# Side-chain swaps in a minibinder against a Lentzea SUKH-1 protein

The target is a Lentzea protein of the SMI1/KNR4 (SUKH-1) family, possibly a single domain of it. The site spans strands and loops that mix charged and aromatic side chains.

Target sequence: MTVEDTWTRLEERLRTDAPRLHASPLPPAGPGITGLPPDLAAWWRVFGGVDRGALGDESPLLPRYWHPLDVRVAVNRRTSDRIPLAVDCHEDDQLLFADLRTGHVFSDEMTEWPSVGAMLDQVLRLCEHGRDRDREHRLLRYDDGHIGWD

Starting binder, 91 residues: MASERLKNYLLQRIKSLARAFEELGGNEEVAERAKEVKRKLVALGVSPEEIFDVVARALKDNEEAFEKLEEMIFSPGERYRLRRYRRRYFR

The predicted pose of the binder on its target:
Amino acid sequence: MTVEDTWTRLEERLRTDAPRLHASPLPPAGPGITGLPPDLAAWWRVFGGVDRGALGDESPLLPRYWHPLDVRVAVNRRTSDRIPLAVDCHEDDQLLFADLRTGHVFSDEMTEWPSVGAMLDQVLRLCEHGRDRDREHRLLRYDDGHIGWD
Amino acid sequence: MASERLKNYLLQRIKSLARAFEELGGNEEVAERAKEVKRKLVALGVSPEEIFDVVARALKDNEEAFEKLEEMIFSPGERYRLRRYRRRYFR
Repeated sequence: MTVEDTWTRLEERLRTDAPRLHASPLPPAGPGITGLPPDLAAWWRVFGGVDRGALGDESPLLPRYWHPLDVRVAVNRRTSDRIPLAVDCHEDDQLLFADLRTGHVFSDEMTEWPSVGAMLDQVLRLCEHGRDRDREHRLLRYDDGHIGWD
Repeated sequence: MASERLKNYLLQRIKSLARAFEELGGNEEVAERAKEVKRKLVALGVSPEEIFDVVARALKDNEEAFEKLEEMIFSPGERYRLRRYRRRYFR
């Protein structure tokens, strides 16, 4: 299943599971971004990040606490080795990166996922089943339409 | 409501920091971040026993890493009280 297919299915799930998040997408940045890992490039063709002004500290798309960045901001912060793709919903200086050579998704503290594709696959499974096969995360749905992760 | 979501975030944060401490070979900066998160959790009413449980479970396969992190984030008095709980996780 392609990253675009995974995202399409995930977006459909978010309409029901996370309506506040689903209502807060940013437009894709458009063509012309080069040198990205294929998975990230595929995702950013159809997804431009989330509106953090609308979400505040709530509804991080990525377990456990990550808001995807506005892709335009992410591109402006790219270095030769890495590009940020998300920020901690409570701490603006804690970033999640993609390694431009390996495609690994990591923070300053640890490797989080082996790729953007693996990351999105896990989020989709958590929305579809409430847990992944590793049983590490659980989607929490709140009465106000926001989500969190356990 | 907001306090409970903040507690959940902080529990997820210290779990992540414990795993990062192990992955980075006992990194002191990561341990200092974990100590700060522990302090915030205690201020919100989370017991040292609950924090110990989260950290021990995160490091279940690496008793050495757990002992090093425990020494850095818990006070001597807390460590004394919690010592008997280690057998639940590490044998």

All structures and binding outcomes here come from computed models, not from measurements.

Binder helix 1 makes most of the starting contacts, reaching from target E58 and Y142, past R64 and Y65, to E109 and M110. Helix 2 contributes R33. Each candidate is compared with the parent sequence, the best design so far.

## R to K at position 5, E to W at position 23

This candidate is predicted to improve binding. In helix 1, binder K5 keeps the arginine's salt bridges to target E58 and D144 and its contact with Y142, while adding packing against E58. Binder W23, like the glutamate before it, rests on target M110, a nonpolar partner that may suit it better. Either swap could be responsible, and both enter the parent sequence.

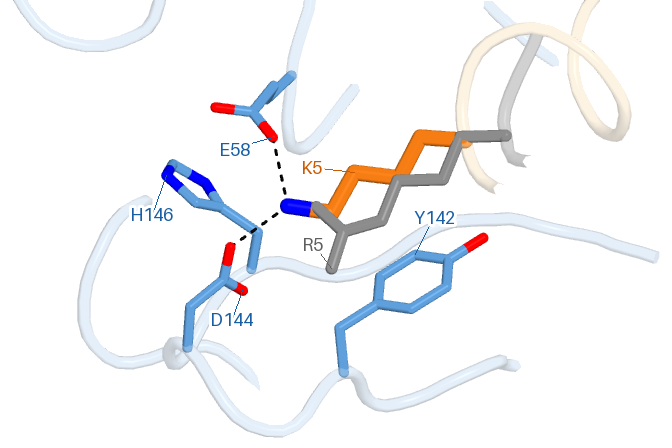
R to K at position 5 beside target E58, Y142, D144 and H146, with the old side chain gray, the new one orange and target residues blue. Each close-up shows one of several predicted models, with close polar atoms joined by dashes; a bond that most other predictions lack is treated as absent in the text.

## M to F at position 1, Q to R at position 12, K to Y at position 15

Predicted binding is much weaker, and no reliable complex emerges. In the parent sequence, binder M1 lies in a loop against target Y142, Q12 contacts target R64, W149 and D150, and K15 sits near R64. An arginine at 12 might repel R64, but the cause is unresolved.

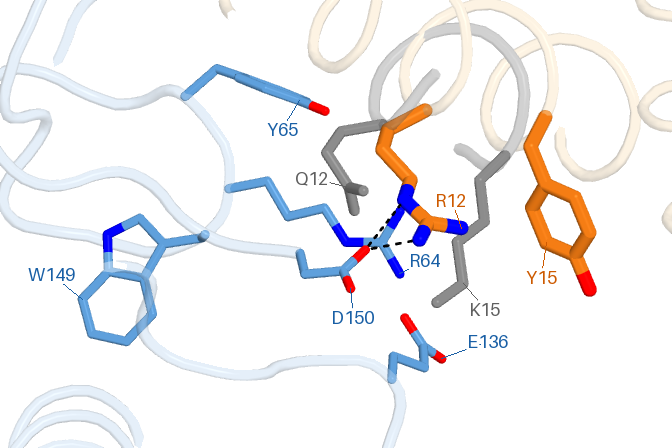
Q to R at position 12 and K to Y at position 15, with target R64, Y65, E136, W149 and D150.

## Y to S at position 9, A to L at position 20

The pair is predicted to impair binding severely, leaving the binder's placement uncertain. Binder Y9 lies against target Y65, D88, C89 and H90 and hydrogen-bonds to D88. Serine is probably too short to replace it, while leucine may crowd target E109 where binder A20 fits.

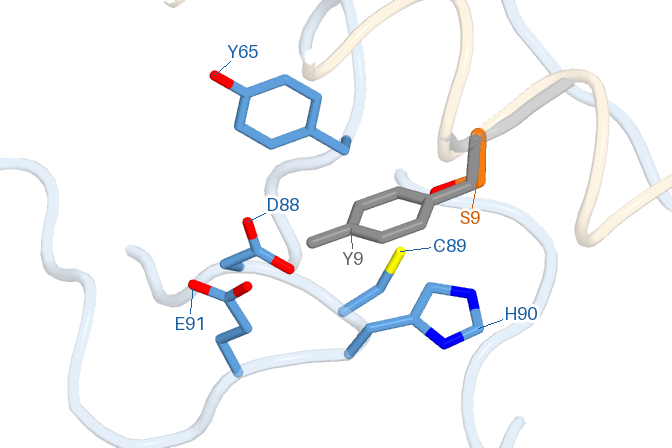
Y to S at position 9, laid onto the parent's pose, with target Y65, D88, C89, H90 and E91.

## E to I at position 4, K to Q at position 5, Q to I at position 12

This candidate is predicted to bind far more weakly. Binder I4 gives up a faint contact with target Y142. Neutral Q5 still packs but forfeits both salt bridges, a plausible cost. Binder I12 adds target Y65 to its neighbours, while binder S16 loses its hydrogen bond and packing with that ring.

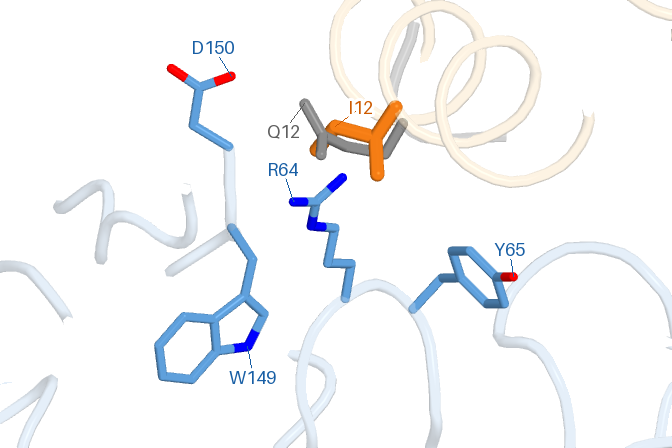
Q to I at position 12, with target R64, Y65, W149 and D150.

## R to A at position 13, L to F at position 24

Binding is predicted to be much weaker, with no dependable pose. Binder R13 leans on target Y65 and pairs with E109, and alanine has neither its reach nor its charge. The phenylalanine also adds bulk where binder L24 only grazes target E109.

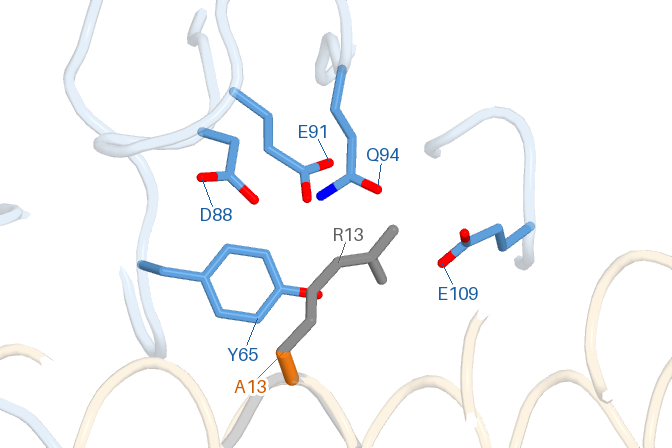
R to A at position 13, laid onto the parent's pose, with target Y65, D88, E91, Q94 and E109.

## R to E at position 19, W to Q at position 23

These swaps are predicted to improve binding. Binder R19 pairs with target E136 but sits close to the positive R64. E19 trades that pairing for a salt bridge to R64, probably relieving repulsion, and packs against M110. Binder Q23 keeps its M110 contact and adds a hydrogen bond to the backbone of target T111. Nearby, binder K15 gains a hydrogen bond to the backbone of target E136. Both swaps join the parent sequence.

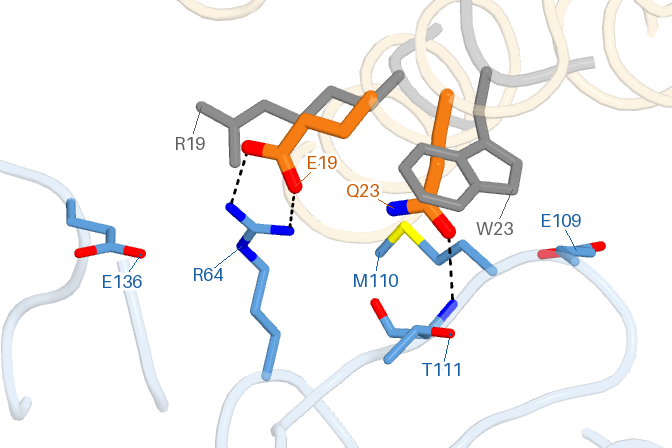
R to E at position 19 and W to Q at position 23, with target R64, E109, M110, T111 and E136.

## N to E at position 8, K to L at position 15

Here binding is predicted to weaken sharply, and the model finds no convincing arrangement. Binder N8 hydrogen-bonds to the backbone of target W149, and a glutamate there might repel D150. Leucine at 15 removes a positive charge near target R64, but cannot make the lysine's side-chain hydrogen bond.

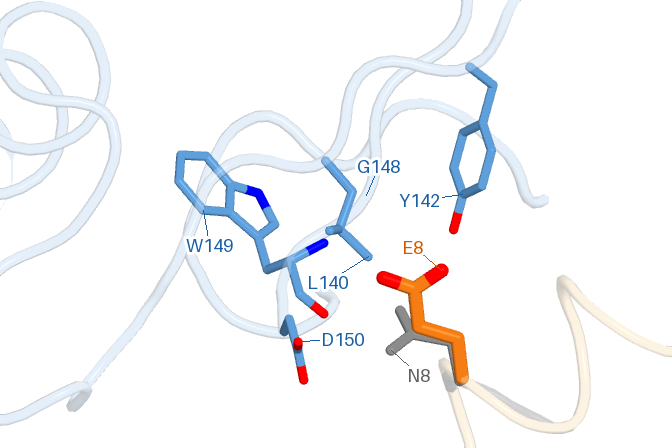
N to E at position 8, laid onto the parent's pose, with target L140, Y142, G148, W149 and D150.

## N to Y at position 8, Q to G at position 12

Predicted binding is essentially unchanged. Binder Y8 exchanges the hydrogen bond to target W149 for packing on L140 and D150. G12 gives up the glutamine's packing and its hydrogen bond to target R64, while binder K15 shifts from target E136 to D150. Gains and losses appear to balance, and the parent sequence stays.

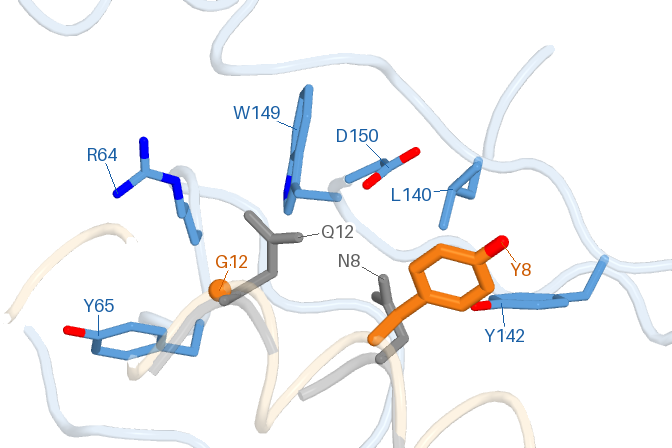
N to Y at position 8 and Q to G at position 12, with target R64, Y65, L140, Y142, W149 and D150.

## E to L at position 19, L to F at position 24

The candidate is predicted to bind much more weakly. Binder L19 still touches target M110 but cannot pair with R64. F24 gains packing on target E109 and M110, yet binder Q23 loses its bond to target T111. The added nonpolar contact apparently cannot repay these polar losses.

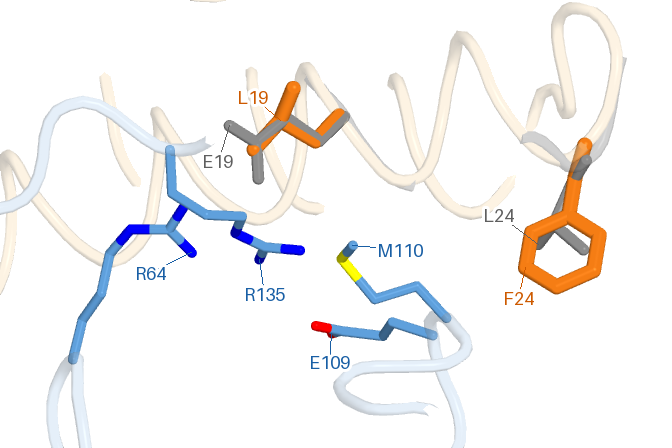
E to L at position 19 and L to F at position 24, with target R64, E109, M110 and R135.

## Y to I at position 9, R to K at position 13

Together these are predicted to impair binding heavily. Binder I9 retains only target C89 among the tyrosine's partners. K13 stays on target Y65 but pairs with D88 and E91 instead of E109. Keeping that positive charge is not enough, possibly because the ring at 9 is gone.

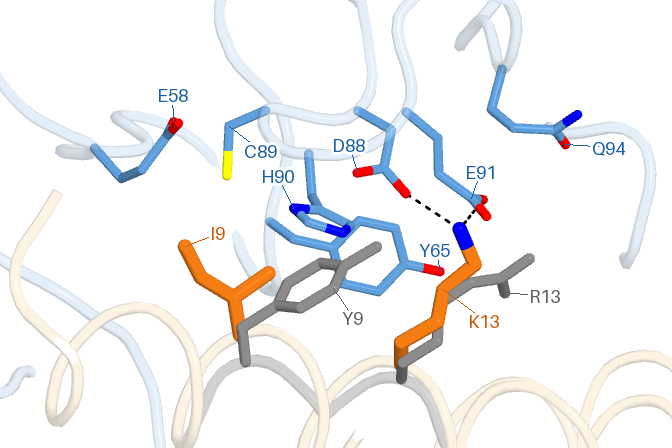
Y to I at position 9 and R to K at position 13, with target E58, Y65, D88, C89, H90, E91 and Q94.

## K to R at position 5, E to R at position 19

Restoring both starting arginines is predicted to impair binding greatly. Binder R5 makes the same contacts as the lysine. R19 regains target E136 but replaces attraction to R64 with a like-charge encounter, making it the likelier cause.

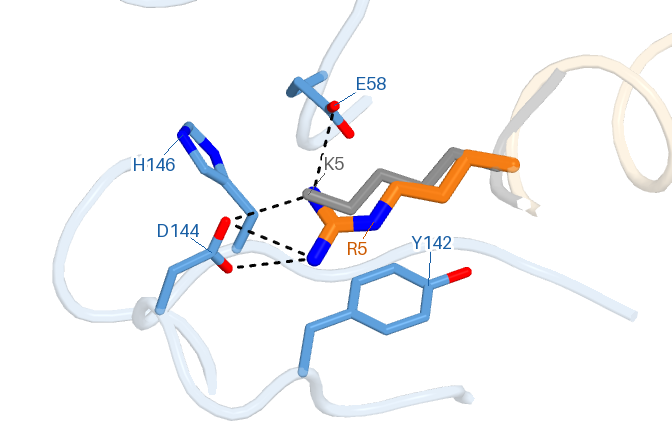
K to R at position 5, with target E58, Y142, D144 and H146.

## R to M at position 13, Q to Y at position 23

Far weaker binding is predicted, without a settled pose. Methionine at 13 is long but cannot form the salt bridge to target E109. Tyrosine at 23 may lose the bond to target T111, although an earlier parent sequence tolerates tryptophan there.

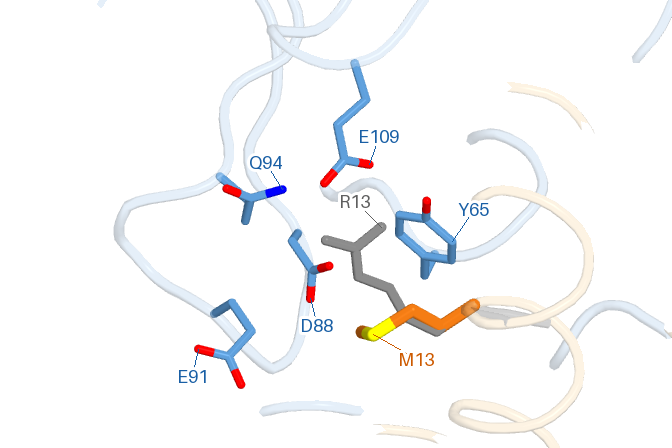
R to M at position 13, laid onto the parent's pose, with target Y65, D88, E91, Q94 and E109.

## Y to W at position 9, L to Y at position 24, R to P at position 33

This combination is predicted to bind far more weakly and yields no trustworthy complex. Tryptophan lacks the tyrosine hydroxyl that can bond to target D88, and position 24 again grows. Proline removes binder R33's salt bridge to target E109 and may distort helix 2.

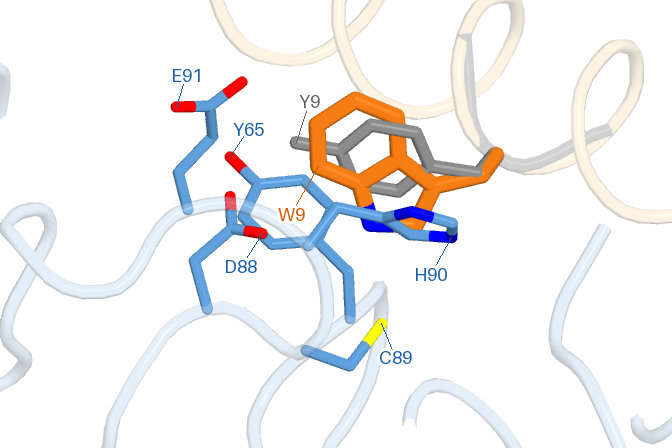
Y to W at position 9, laid onto the parent's pose, with target Y65, D88, C89, H90 and E91.

## Y to G at position 9, R to N at position 13, L to F at position 17

Predicted binding falls steeply, and the binder has no well-defined position. Glycine and asparagine strip two long side chains from around target Y65, probably leaving a gap. Phenylalanine enlarges binder L17, which only brushes target E109.

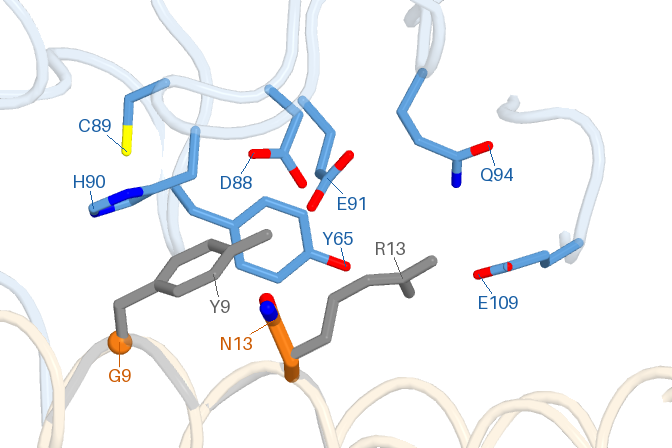
Y to G at position 9 and R to N at position 13, laid onto the parent's pose, with target Y65, D88, C89, H90, E91, Q94 and E109.

## N to Y at position 8, Q to G at position 12, V to Y at position 37

This candidate is predicted to bind more tightly. Binder Y8 and G12 behave as before, and since that pair alone is neutral, the gain points to position 37 in this background. In helix 2, valine makes no lasting target contact, whereas the longer tyrosine hydrogen-bonds to target E91. Binder Y9 also gains a bond to E91, and R13 adds one to target Y65. All three swaps enter the parent sequence.

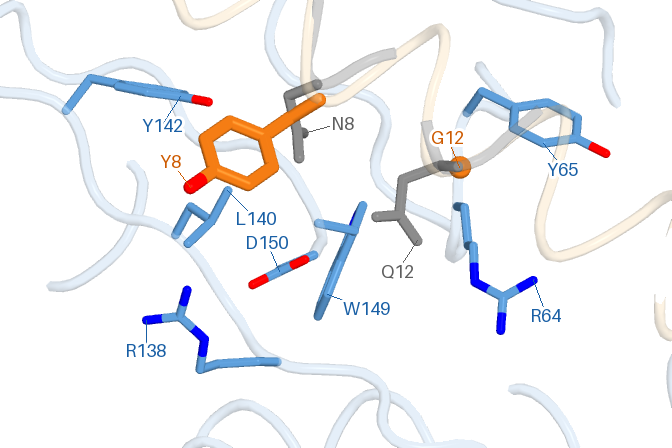
N to Y at position 8 and Q to G at position 12, with target R64, Y65, R138, L140, Y142, W149 and D150.

## R to K at position 33, V to L at position 42, L to F at position 69

These swaps leave predicted binding about the same. Binder K33 preserves the hydrogen bond to target Q94 and the salt bridge to E109, though binder R13 loses its packing on Q94. Positions 42 in helix 2 and 69 in helix 4 make no steady target contact before or after. The parent sequence is retained.

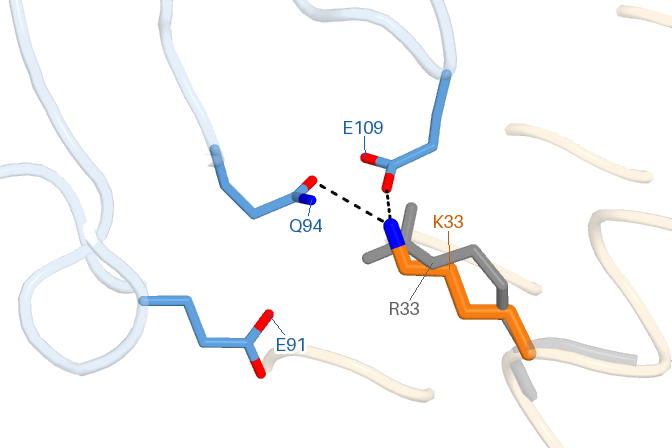
R to K at position 33, with target E91, Q94 and E109.

## The resulting design

The best design carries K5, Y8, G12, E19, Q23 and Y37. It has a confidently modelled interface and is predicted to bind far more tightly than the start.

Final sequence: MASEKLKYYLLGRIKSLAEAFEQLGGNEEVAERAKEYKRKLVALGVSPEEIFDVVARALKDNEEAFEKLEEMIFSPGERYRLRRYRRRYFR

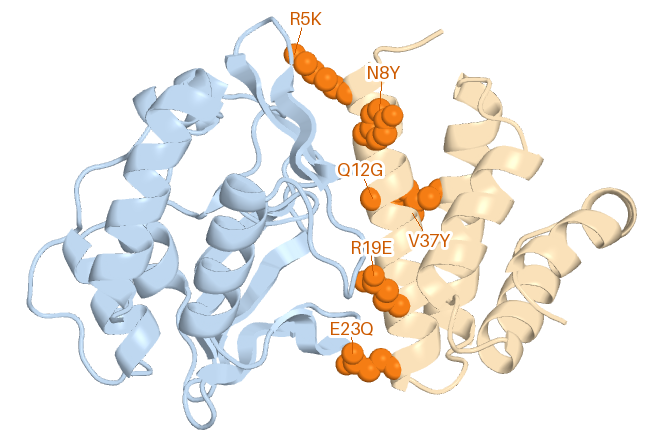
The final complex, with the target pale blue, the binder pale orange and side chains that differ from the start as orange spheres.

## What the target wants from a binder

The predictions favor a helix whose charges complement the site: lysine at binder position 5 for target E58 and D144, and glutamate at 19 for target R64 and R135. Between them, binder Y9 packs broadly and bonds to target D88 and E91. Binder R13 lies on target Y65 and, in the final model, pairs with D88. Binder K15 pairs with target D150, and S16 bonds to R64 and Y65.

At the edges, the models favor glutamine at 23 for the target T111 backbone, arginine or lysine at 33 for E109, and tyrosine at 37 for E91. Tyrosine at 8 with glycine at 12 is tolerated.

They disfavor replacing binder Y9 or R13, removing the positive charge at 5 or 15, losing the acid at 19, and placing aromatics at 24. Each of these changes comes with other swaps, so the warnings rest on recurring patterns and contacts rather than isolated tests.